The target was 60S ribosomal protein L27 from Dreissena polymorpha.

Target sequence: MGKFMKSGKVVLVLGGRFAGRKAVIVKNYDEGTSDKPYGHALVAGIERYPRRVTRSMGKKKIKQKSKVKPFIRVYNYNHLMPTRYSIDVVLDKGAVNKEVFKDPARKRKAKREVKAKFEERYKSGKNKWFFQKLRF

Starting minibinder sequence: EDEEERRRRRFIRLAIYLLAADLLYPEDEEEYEKDFREWMKFQGFSEEEIEEIFKKAKKYAKKMKAEEEKELLEQ

In silico complex, binder last:
Amino acid sequence: MGKFMKSGKVVLVLGGRFAGRKAVIVKNYDEGTSDKPYGHALVAGIERYPRRVTRSMGKKKIKQKSKVKPFIRVYNYNHLMPTRYSIDVVLDKGAVNKEVFKDPARKRKAKREVKAKFEERYKSGKNKWFFQKLRF
Amino acid sequence: EDEEERRRRRFIRLAIYLLAADLLYPEDEEEYEKDFREWMKFQGFSEEEIEEIFKKAKKYAKKMKAEEEKELLEQ
Repeated sequence: MGKFMKSGKVVLVLGGRFAGRKAVIVKNYDEGTSDKPYGHALVAGIERYPRRVTRSMGKKKIKQKSKVKPFIRVYNYNHLMPTRYSIDVVLDKGAVNKEVFKDPARKRKAKREVKAKFEERYKSGKNKWFFQKLRF
Repeated sequence: EDEEERRRRRFIRLAIYLLAADLLYPEDEEEYEKDFREWMKFQGFSEEEIEEIFKKAKKYAKKMKAEEEKELLEQ
């Protein structure tokens, strides 16, 4: 179970506000923690997906269509579905961690970090499946 | 309907999709499929329910392949 749920694994959210959204595991806690004594994970996911871009688009239009709105949440494993996909996006764990939920300023900074990394990855054309909405 | 039922139905729907995609384009499929079956057990699905999900995924994979072939002919 723990080897299946590791940093970089793409998961699907099964419930709550972001049900159906794709996310990546930032940090997994297979044995739990004192305050959450069950398997859970900190994830960074996509609330609003980027739109399609083409090679013929100008630089300004590409920038606008490549915008991603992220979310950061902690989920119990039973609200996550692992996929076969992984992404190698490196997020600064000093900025993106559980402590961000204690401080709105830290959470805003963490979201900016995730947004920047996701948008950079999308514009490079990598991990296309992650940036696509599920079709049903 | 309660949230747990919605979560379970969403799980089934997404599982069918993911397993169908894996069947259609396998890579290290044996390890993923084995791990995913264990995840379904973790989620509380019986062996009978798991096999039904897999059966539906096989049917959906055939549908996905047919749609892909139709799109290629149109291009």

All structures and binding effects described here were computed, and none were measured.

## Mutant 1

L14M replaced a leucine in the binder's first helix that lay against target Leu12 and Met81. According to the prediction, the mutant bound no differently from the running best, then the starting design, and was not retained. Methionine kept both contacts and reached target Phe136, but exchanging one aliphatic chain for another apparently mattered little.

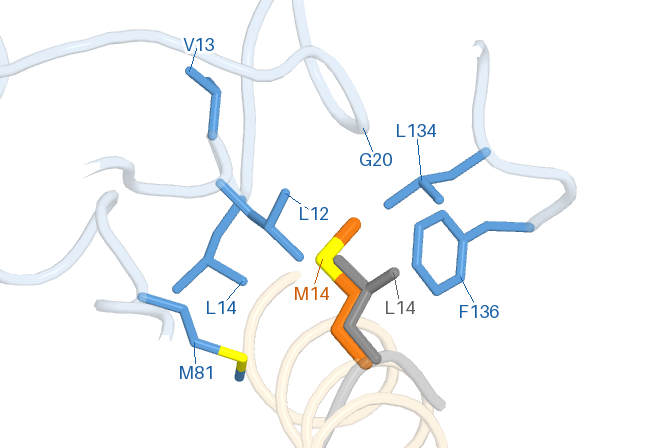
L14M near target Leu12, Met81 and Phe136, with the old side chain gray, the new one orange and target residues blue. In every panel, a dashed line is a polar contact in that particular model; a bond that most other predictions lack is treated as absent in the text.

## Mutant 2

A15Q enlarged a first-helix alanine that grazed target Met81. The likely result was far worse binding, and the mutation was dropped. No reliable bound structure emerged, but there may have been too little room for a long polar side chain beside Met81.

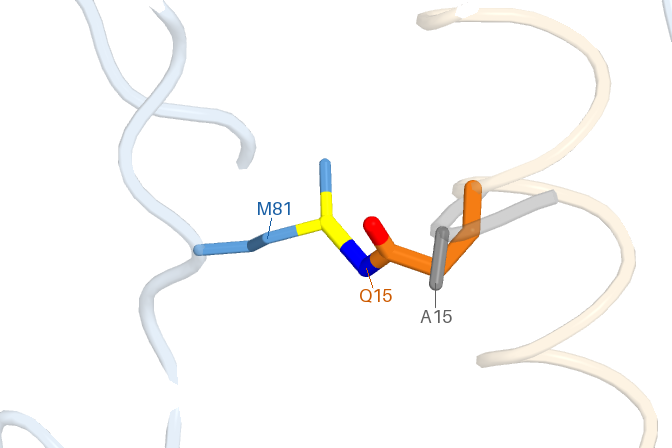
A15Q beside target Met81.

## Mutant 3

E3T, Y17F and L18T altered the first helix. Binder Glu3 had brushed target Gly16, Tyr17 had rested on Phe136, and Leu18 had touched Leu12, Met81, Thr83 and Trp129. Predicted affinity decreased, and the set was discarded. The complex could not be modelled confidently. Shortening the well-packed leucine was a plausible cause, although it was not tested alone.

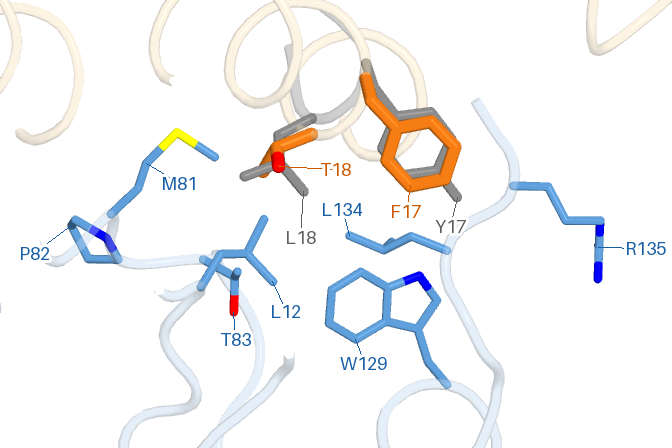
L18T and Y17F near target Leu12, Met81, Trp129 and Leu134.

## Mutant 4

This mutant combined F11Y, D22E, E29D and Y32F. Binder Phe11 had contacted target Leu14 and Met81, Asp22 had formed a salt bridge with Arg84, and Glu29 had lacked a steady partner. Binder Tyr32 had touched target Phe4, Thr83 and Arg84 and hydrogen-bonded to the Pro82 backbone. The prediction was for far weaker binding, so none was kept. With no dependable structure, the cause remained unclear, though a hydroxyl at position 11 might have suited its nonpolar surroundings poorly.

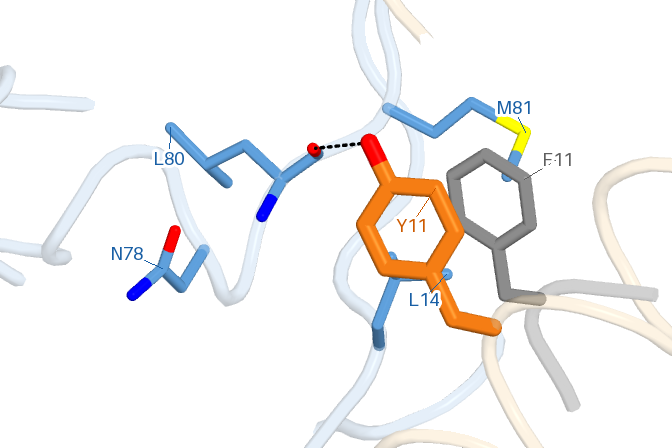
F11Y near target Leu14, Leu80 and Met81.

## Mutant 5

R7K, A15L, Y25Q and Y60M were introduced together. Binder Arg7 had lain against target Leu14, Asn78 and His79, hydrogen-bonding to the Asn78 backbone, while the backbone of Tyr25 had bonded to Arg84. Binder Ala15 and Tyr60 had only skimmed target Met81 and Phe136, respectively. Binding was likely worse, and the running best stood. The binder's placement was uncertain; crowding at position 15 was again one possible explanation.

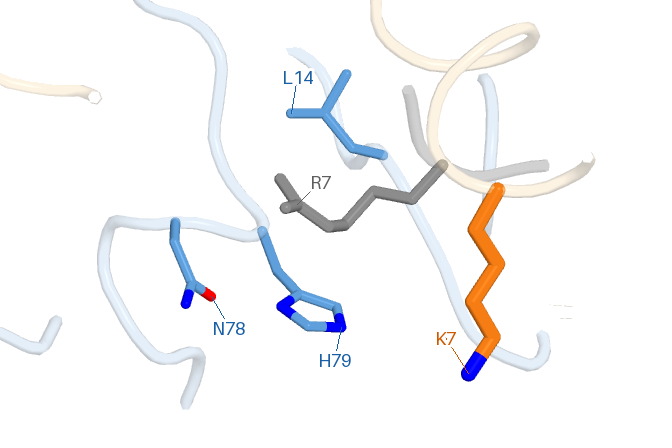
R7K, laid onto the earlier design's pose, near target Leu14, Asn78 and His79.

## Mutant 6

L14Y put an aromatic ring in place of the binder leucine touching target Leu12 and Met81. Modelled affinity increased, and this mutant became the running best. Tyrosine preserved those contacts and added target Leu14, Gly20 and Phe136. Its broad ring probably covered this largely nonpolar patch more fully than leucine or methionine could.

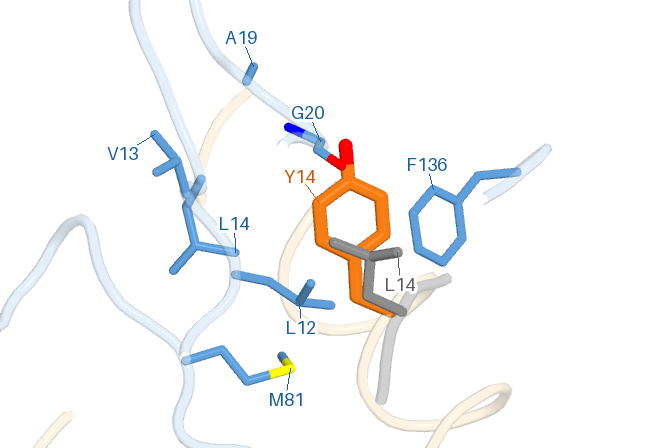
L14Y among target Leu12, Leu14, Gly20, Met81 and Phe136.

## Mutant 7

E27K reversed the charge of a binder loop residue that had marginal contact with target Arg84. According to the prediction, the mutant bound better, and it was carried forward. Lys27 settled against Arg84, as did binder Asp22. These contacts did not readily explain the gain, since lysine and arginine carry like charges.

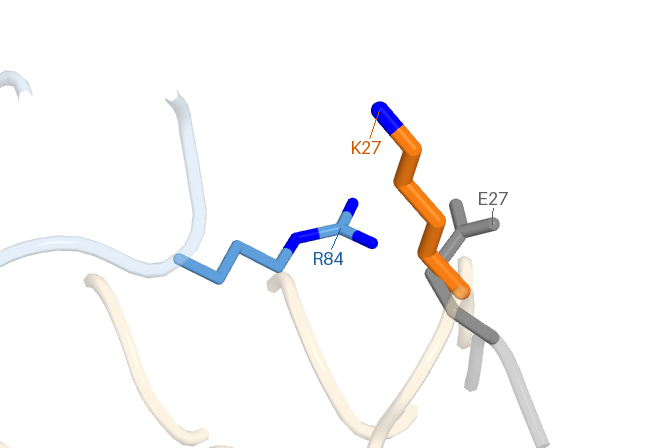
E27K beside target Arg84.

## Mutant 8

W39Y changed a second-helix tryptophan that touched target Met1, Phe4, Met5, Tyr77 and Pro82 and hydrogen-bonded to the Leu80 backbone. Worse binding was the likely outcome, and the mutation was set aside. Tyrosine kept everything except the Tyr77 contact, but binder Phe42 and Gln43 also lost their hold on that residue. In this background, the smaller ring may have supported the surrounding packing less well.

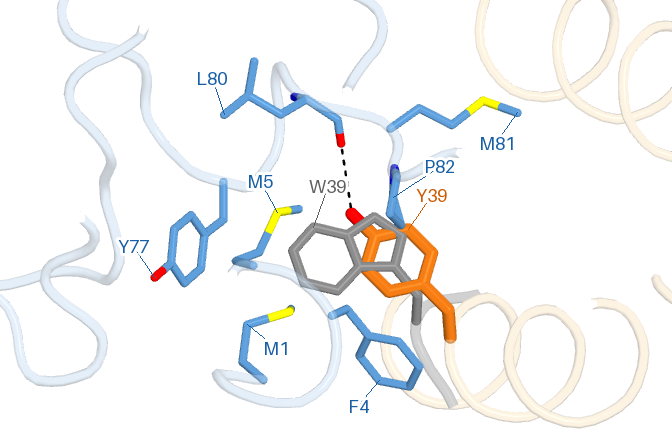
W39Y among target Met1, Phe4, Met5, Tyr77, Leu80 and Pro82.

## Mutant 9

F36P substituted proline for a second-helix phenylalanine resting on target Met81. Computed affinity fell sharply, and the running best was unchanged. Pro36 made no steady contact, binder Tyr14 lost target Met81, and binder Tyr32 lost its bond to Pro82. Proline lacks a backbone hydrogen-bond donor, so it probably distorted the helix as well as removing nonpolar bulk.

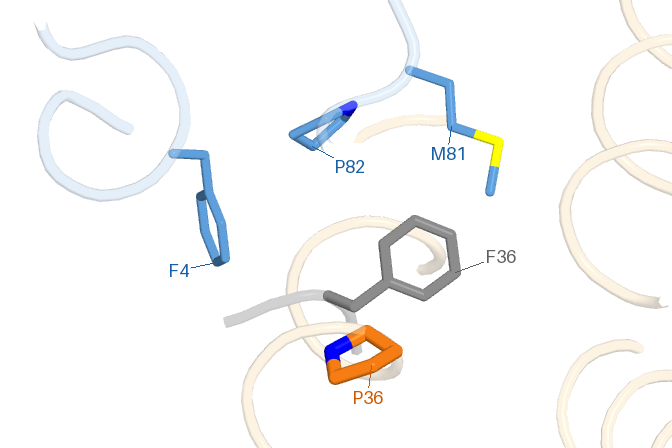
F36P near target Phe4, Met81 and Pro82.

## Mutant 10

This mutant carried A21E, D35M, F36M and W39Y. Binder Ala21 had grazed target Arg84, Asp35 had touched Phe4, Phe36 had touched Met81, and Trp39 had occupied the site around Met5, Tyr77 and Pro82. The prediction indicated better binding, and all four mutations entered the running best.

Glu21 hydrogen-bonded to target Trp129, Met35 covered Phe4 and Pro82, Met36 retained Met81, and Tyr39 bonded to the Tyr77 and Leu80 backbones. Binder Glu38 also formed a salt bridge with target Lys3. Because W39Y alone had been unfavorable, its companions presumably offset its cost or changed its setting, but none could be credited individually.

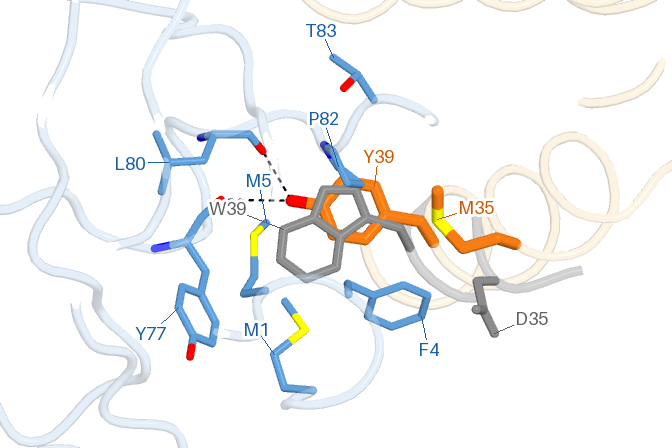
W39Y and D35M near target Phe4, Met5, Tyr77, Leu80 and Pro82.

## Mutant 11

Y32F removed the hydroxyl from a binder tyrosine that bonded to the target's Pro82 backbone and lay against Thr83 and Arg84. Binding was likely unchanged, and tyrosine stayed. Phenylalanine kept the packing without the hydrogen bond, suggesting that the bond contributed little.

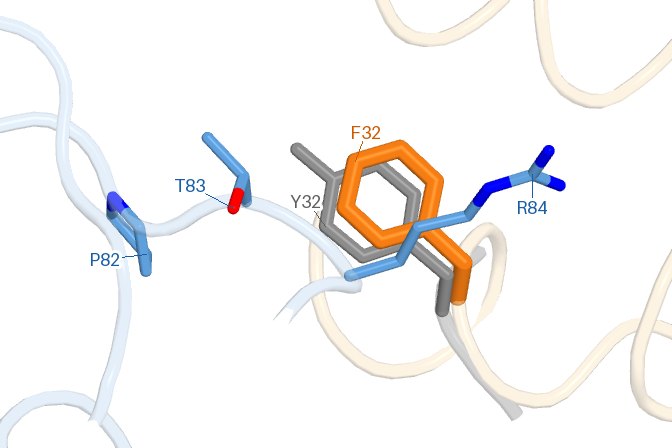
Y32F beside target Pro82, Thr83 and Arg84.

## Mutant 12

R10L, M36F and Q43Y came next. Binder Arg10 had touched target Leu14 and Ala19 and bonded to the Leu14 backbone, Met36 had contacted Met81, and Gln43 had brushed Tyr77 and Asn78. Predicted affinity decreased, and the set was rejected. Leu10 kept only its packing on target Leu14, Phe36 still met Met81, and Tyr43 bonded to the Asn78 backbone while binder Arg7 ceased to. Losing Arg10's reach and hydrogen bond may have contributed, though this was not isolated.

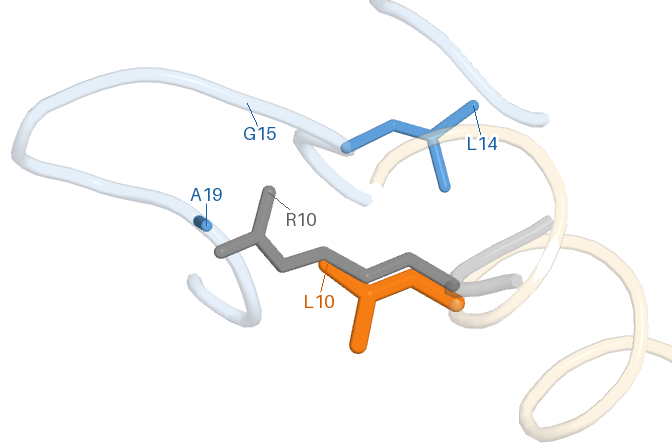
R10L near target Leu14, Gly15 and Ala19.

## Mutant 13

F42Y added a hydroxyl to a second-helix ring touching target Met1. According to the prediction, the mutant bound about as well as the running best, which remained in place. Tyrosine made the same contact, and its hydroxyl apparently found no partner.

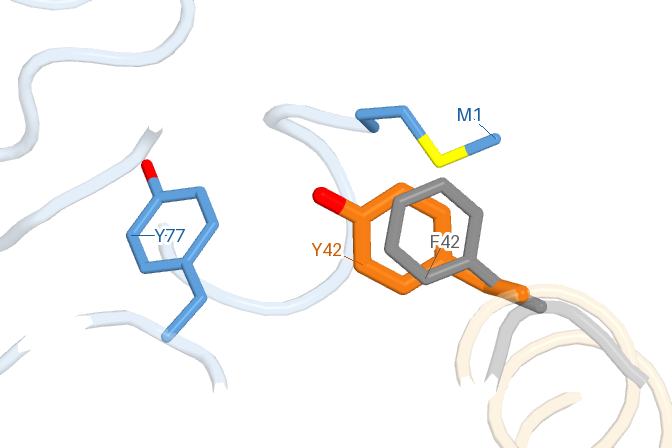
F42Y near target Met1 and Tyr77.

## Mutant 14

Q43A shortened a binder glutamine in faint contact with target Tyr77 and Asn78. The likely result was no change in binding, and the mutation was not adopted. Alanine had no steady contact, and binder Arg7 let go of Asn78, implying that this edge of the interface bore little load.

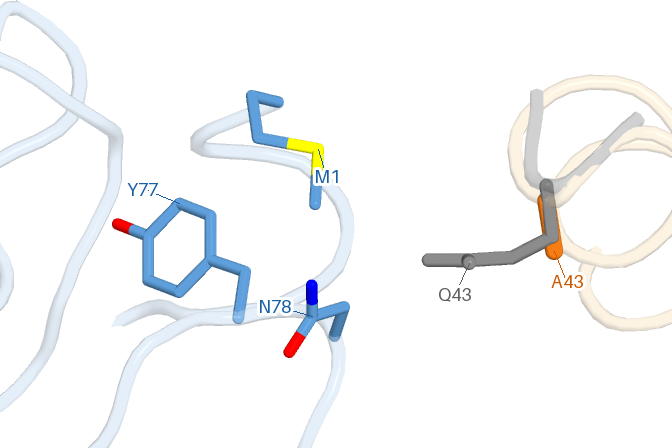
Q43A near target Met1, Tyr77 and Asn78.

## Mutant 15

Y39F altered the binder tyrosine that touched target Phe4, Met5 and Pro82 and bonded to the Tyr77 and Leu80 backbones. Modelled affinity roughly matched the running best, so tyrosine was retained. Phenylalanine gave up the hydrogen bonds but kept the packing and added target Met1, suggesting that the ring mattered more than the hydroxyl.

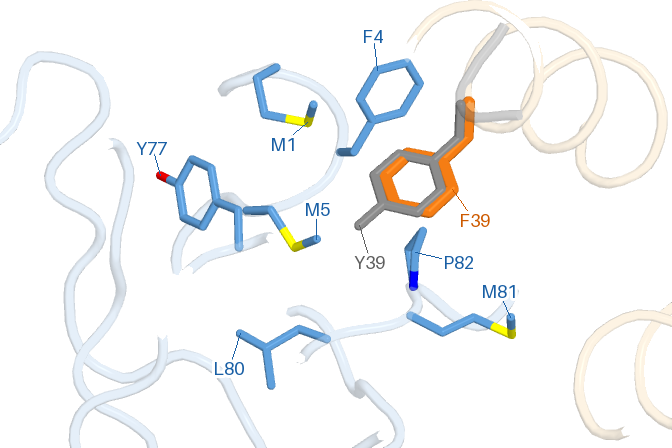
Y39F among target Met1, Phe4, Met5, Tyr77, Leu80 and Pro82.

## Mutant 16

R10Q, L18D and E21I all fell in the first helix. Binder Arg10 had engaged target Leu14 and Ala19, Leu18 had lain among Leu12, Met81, Thr83 and Trp129, and Glu21 had bonded to Trp129. The mutant was predicted to bind far worse and was discarded. Gln10 hardly reached the target, while Asp18 and Ile21 touched only Arg84. A charge at position 18 probably suited the nonpolar patch badly, although all three residues lost their former grip.

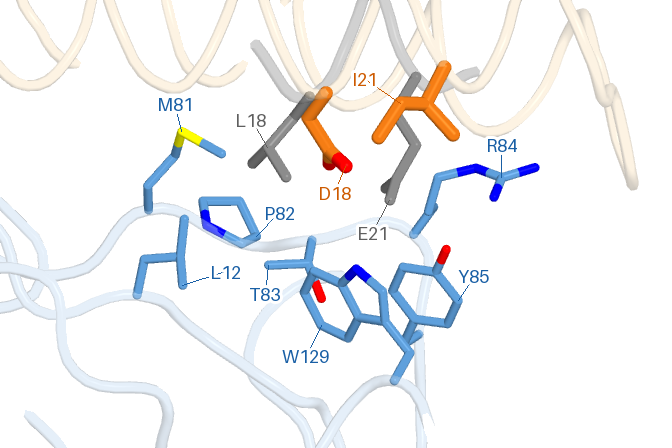
L18D and E21I near target Leu12, Met81, Arg84 and Trp129.

## Mutant 17

R7I, F11V and D22A were combined. Binder Arg7 had touched target His79 and bonded to the Asn78 backbone, Phe11 had contacted Leu14 and Met81, and Asp22 had paired with Arg84. Better binding was the likely outcome, and the mutant became the running best. Ile7 lay against target Leu14 and His79, Val11 kept its predecessor's partners, and Ala22 touched Arg84, whose salt bridge passed to binder Asp28. Compact nonpolar side chains may have seated the helix better, but their separate effects were unresolved.

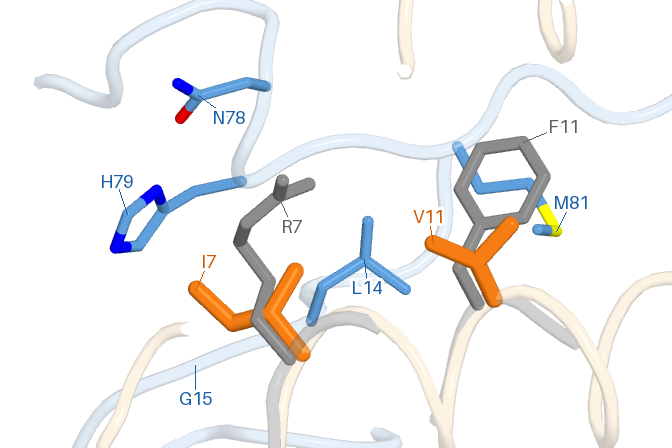
R7I and F11V near target Leu14, His79 and Met81.

## Mutant 18

Y14T replaced the binder tyrosine spanning target Leu12, Leu14, Gly20, Met81 and Phe136. Computed affinity decreased, and the mutation was dropped. Threonine reached only Met81 and Phe136, and binder Arg10 lost its backbone hydrogen bond. The short side chain probably left much of the patch uncovered.

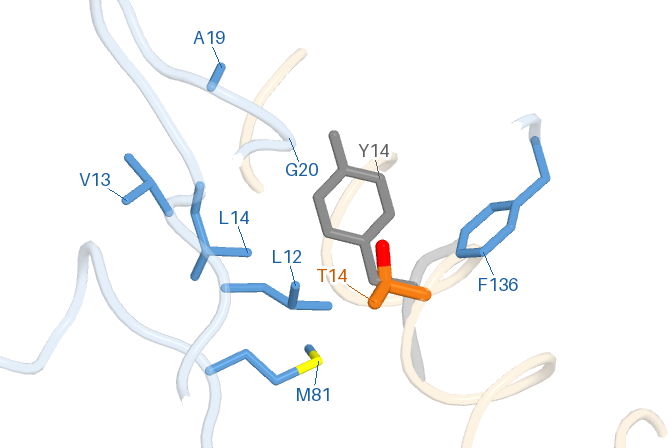
Y14T among target Leu12, Leu14, Gly20, Met81 and Phe136.

## Mutant 19

This mutant combined V11I, Y14A, D28K and Y39L. Binder Val11 had touched target Leu14 and Met81, Tyr14 had stretched from Leu12 to Phe136, and Asp28 had paired with Arg84. Binder Tyr39 had contacted target Met1, Leu80, Met81 and Pro82. According to the prediction, binding was far worse, and none was kept. Ile11 preserved its contacts, but Ala14 retained only Phe136, Lys28 disengaged, and Leu39 lost both packing and a hydrogen bond at Leu80. Removing two rings and a salt bridge together probably accounted for the decline.

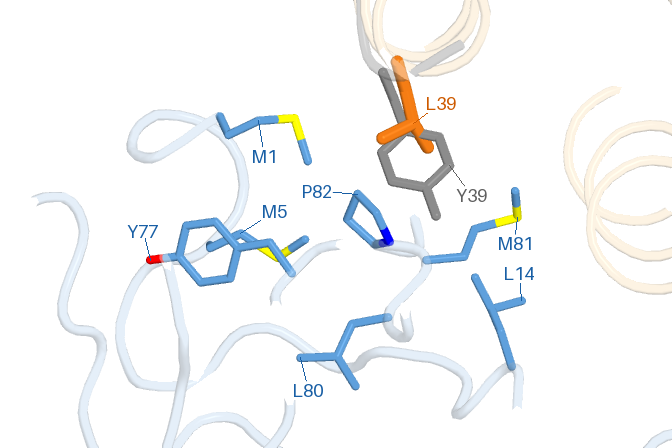
Y39L near target Met1, Leu80, Met81 and Pro82.

## What the predictions favored

The best design overall was mutant 17, which carried R7I, F11V, L14Y, A21E, D22A, E27K, D35M, F36M and W39Y. It had a confidently modelled interface and was predicted to bind far better than the starting design.

Final sequence: EDEEERIRRRVIRYAIYLLAEALLYPKDEEEYEKMMREYMKFQGFSEEEIEEIFKKAKKYAKKMKAEEEKELLEQ

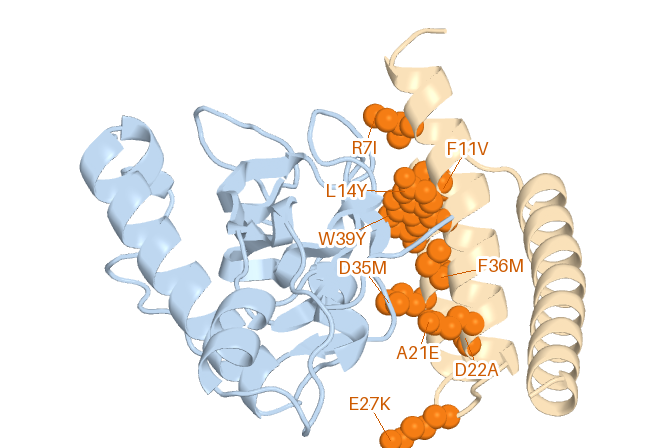
The final complex, with the target pale blue, the binder pale orange and side chains differing from the start as orange spheres.

The predictions favored nonpolar coverage of target Leu12, Leu14, Met81 and Phe136. On the binder, the clearest preference was for tyrosine at position 14, supported by Leu18 and a small residue at 15. The second helix was best served by a hydrophobic residue at 36 and an aromatic ring at 39, near target Met81 and Pro82. Binder Ile7, Val11 and Met35 extended the nonpolar surface, although each arrived with other mutations.

Around this core, the favored design placed Arg10 against the target's Leu14 backbone, Glu21 against Tyr85 and Trp129, and Asp28 against Arg84. Lysine was preferred to glutamate at binder position 27, for unclear reasons. Hydroxyls at 32, 39 and 42 and the side chain at 43 made little predicted difference. The predictions argued against a short side chain at 14, glutamine at 15 and proline at 36, and, on evidence from combined mutations only, against polar or charged residues at 18 and the loss of Arg10.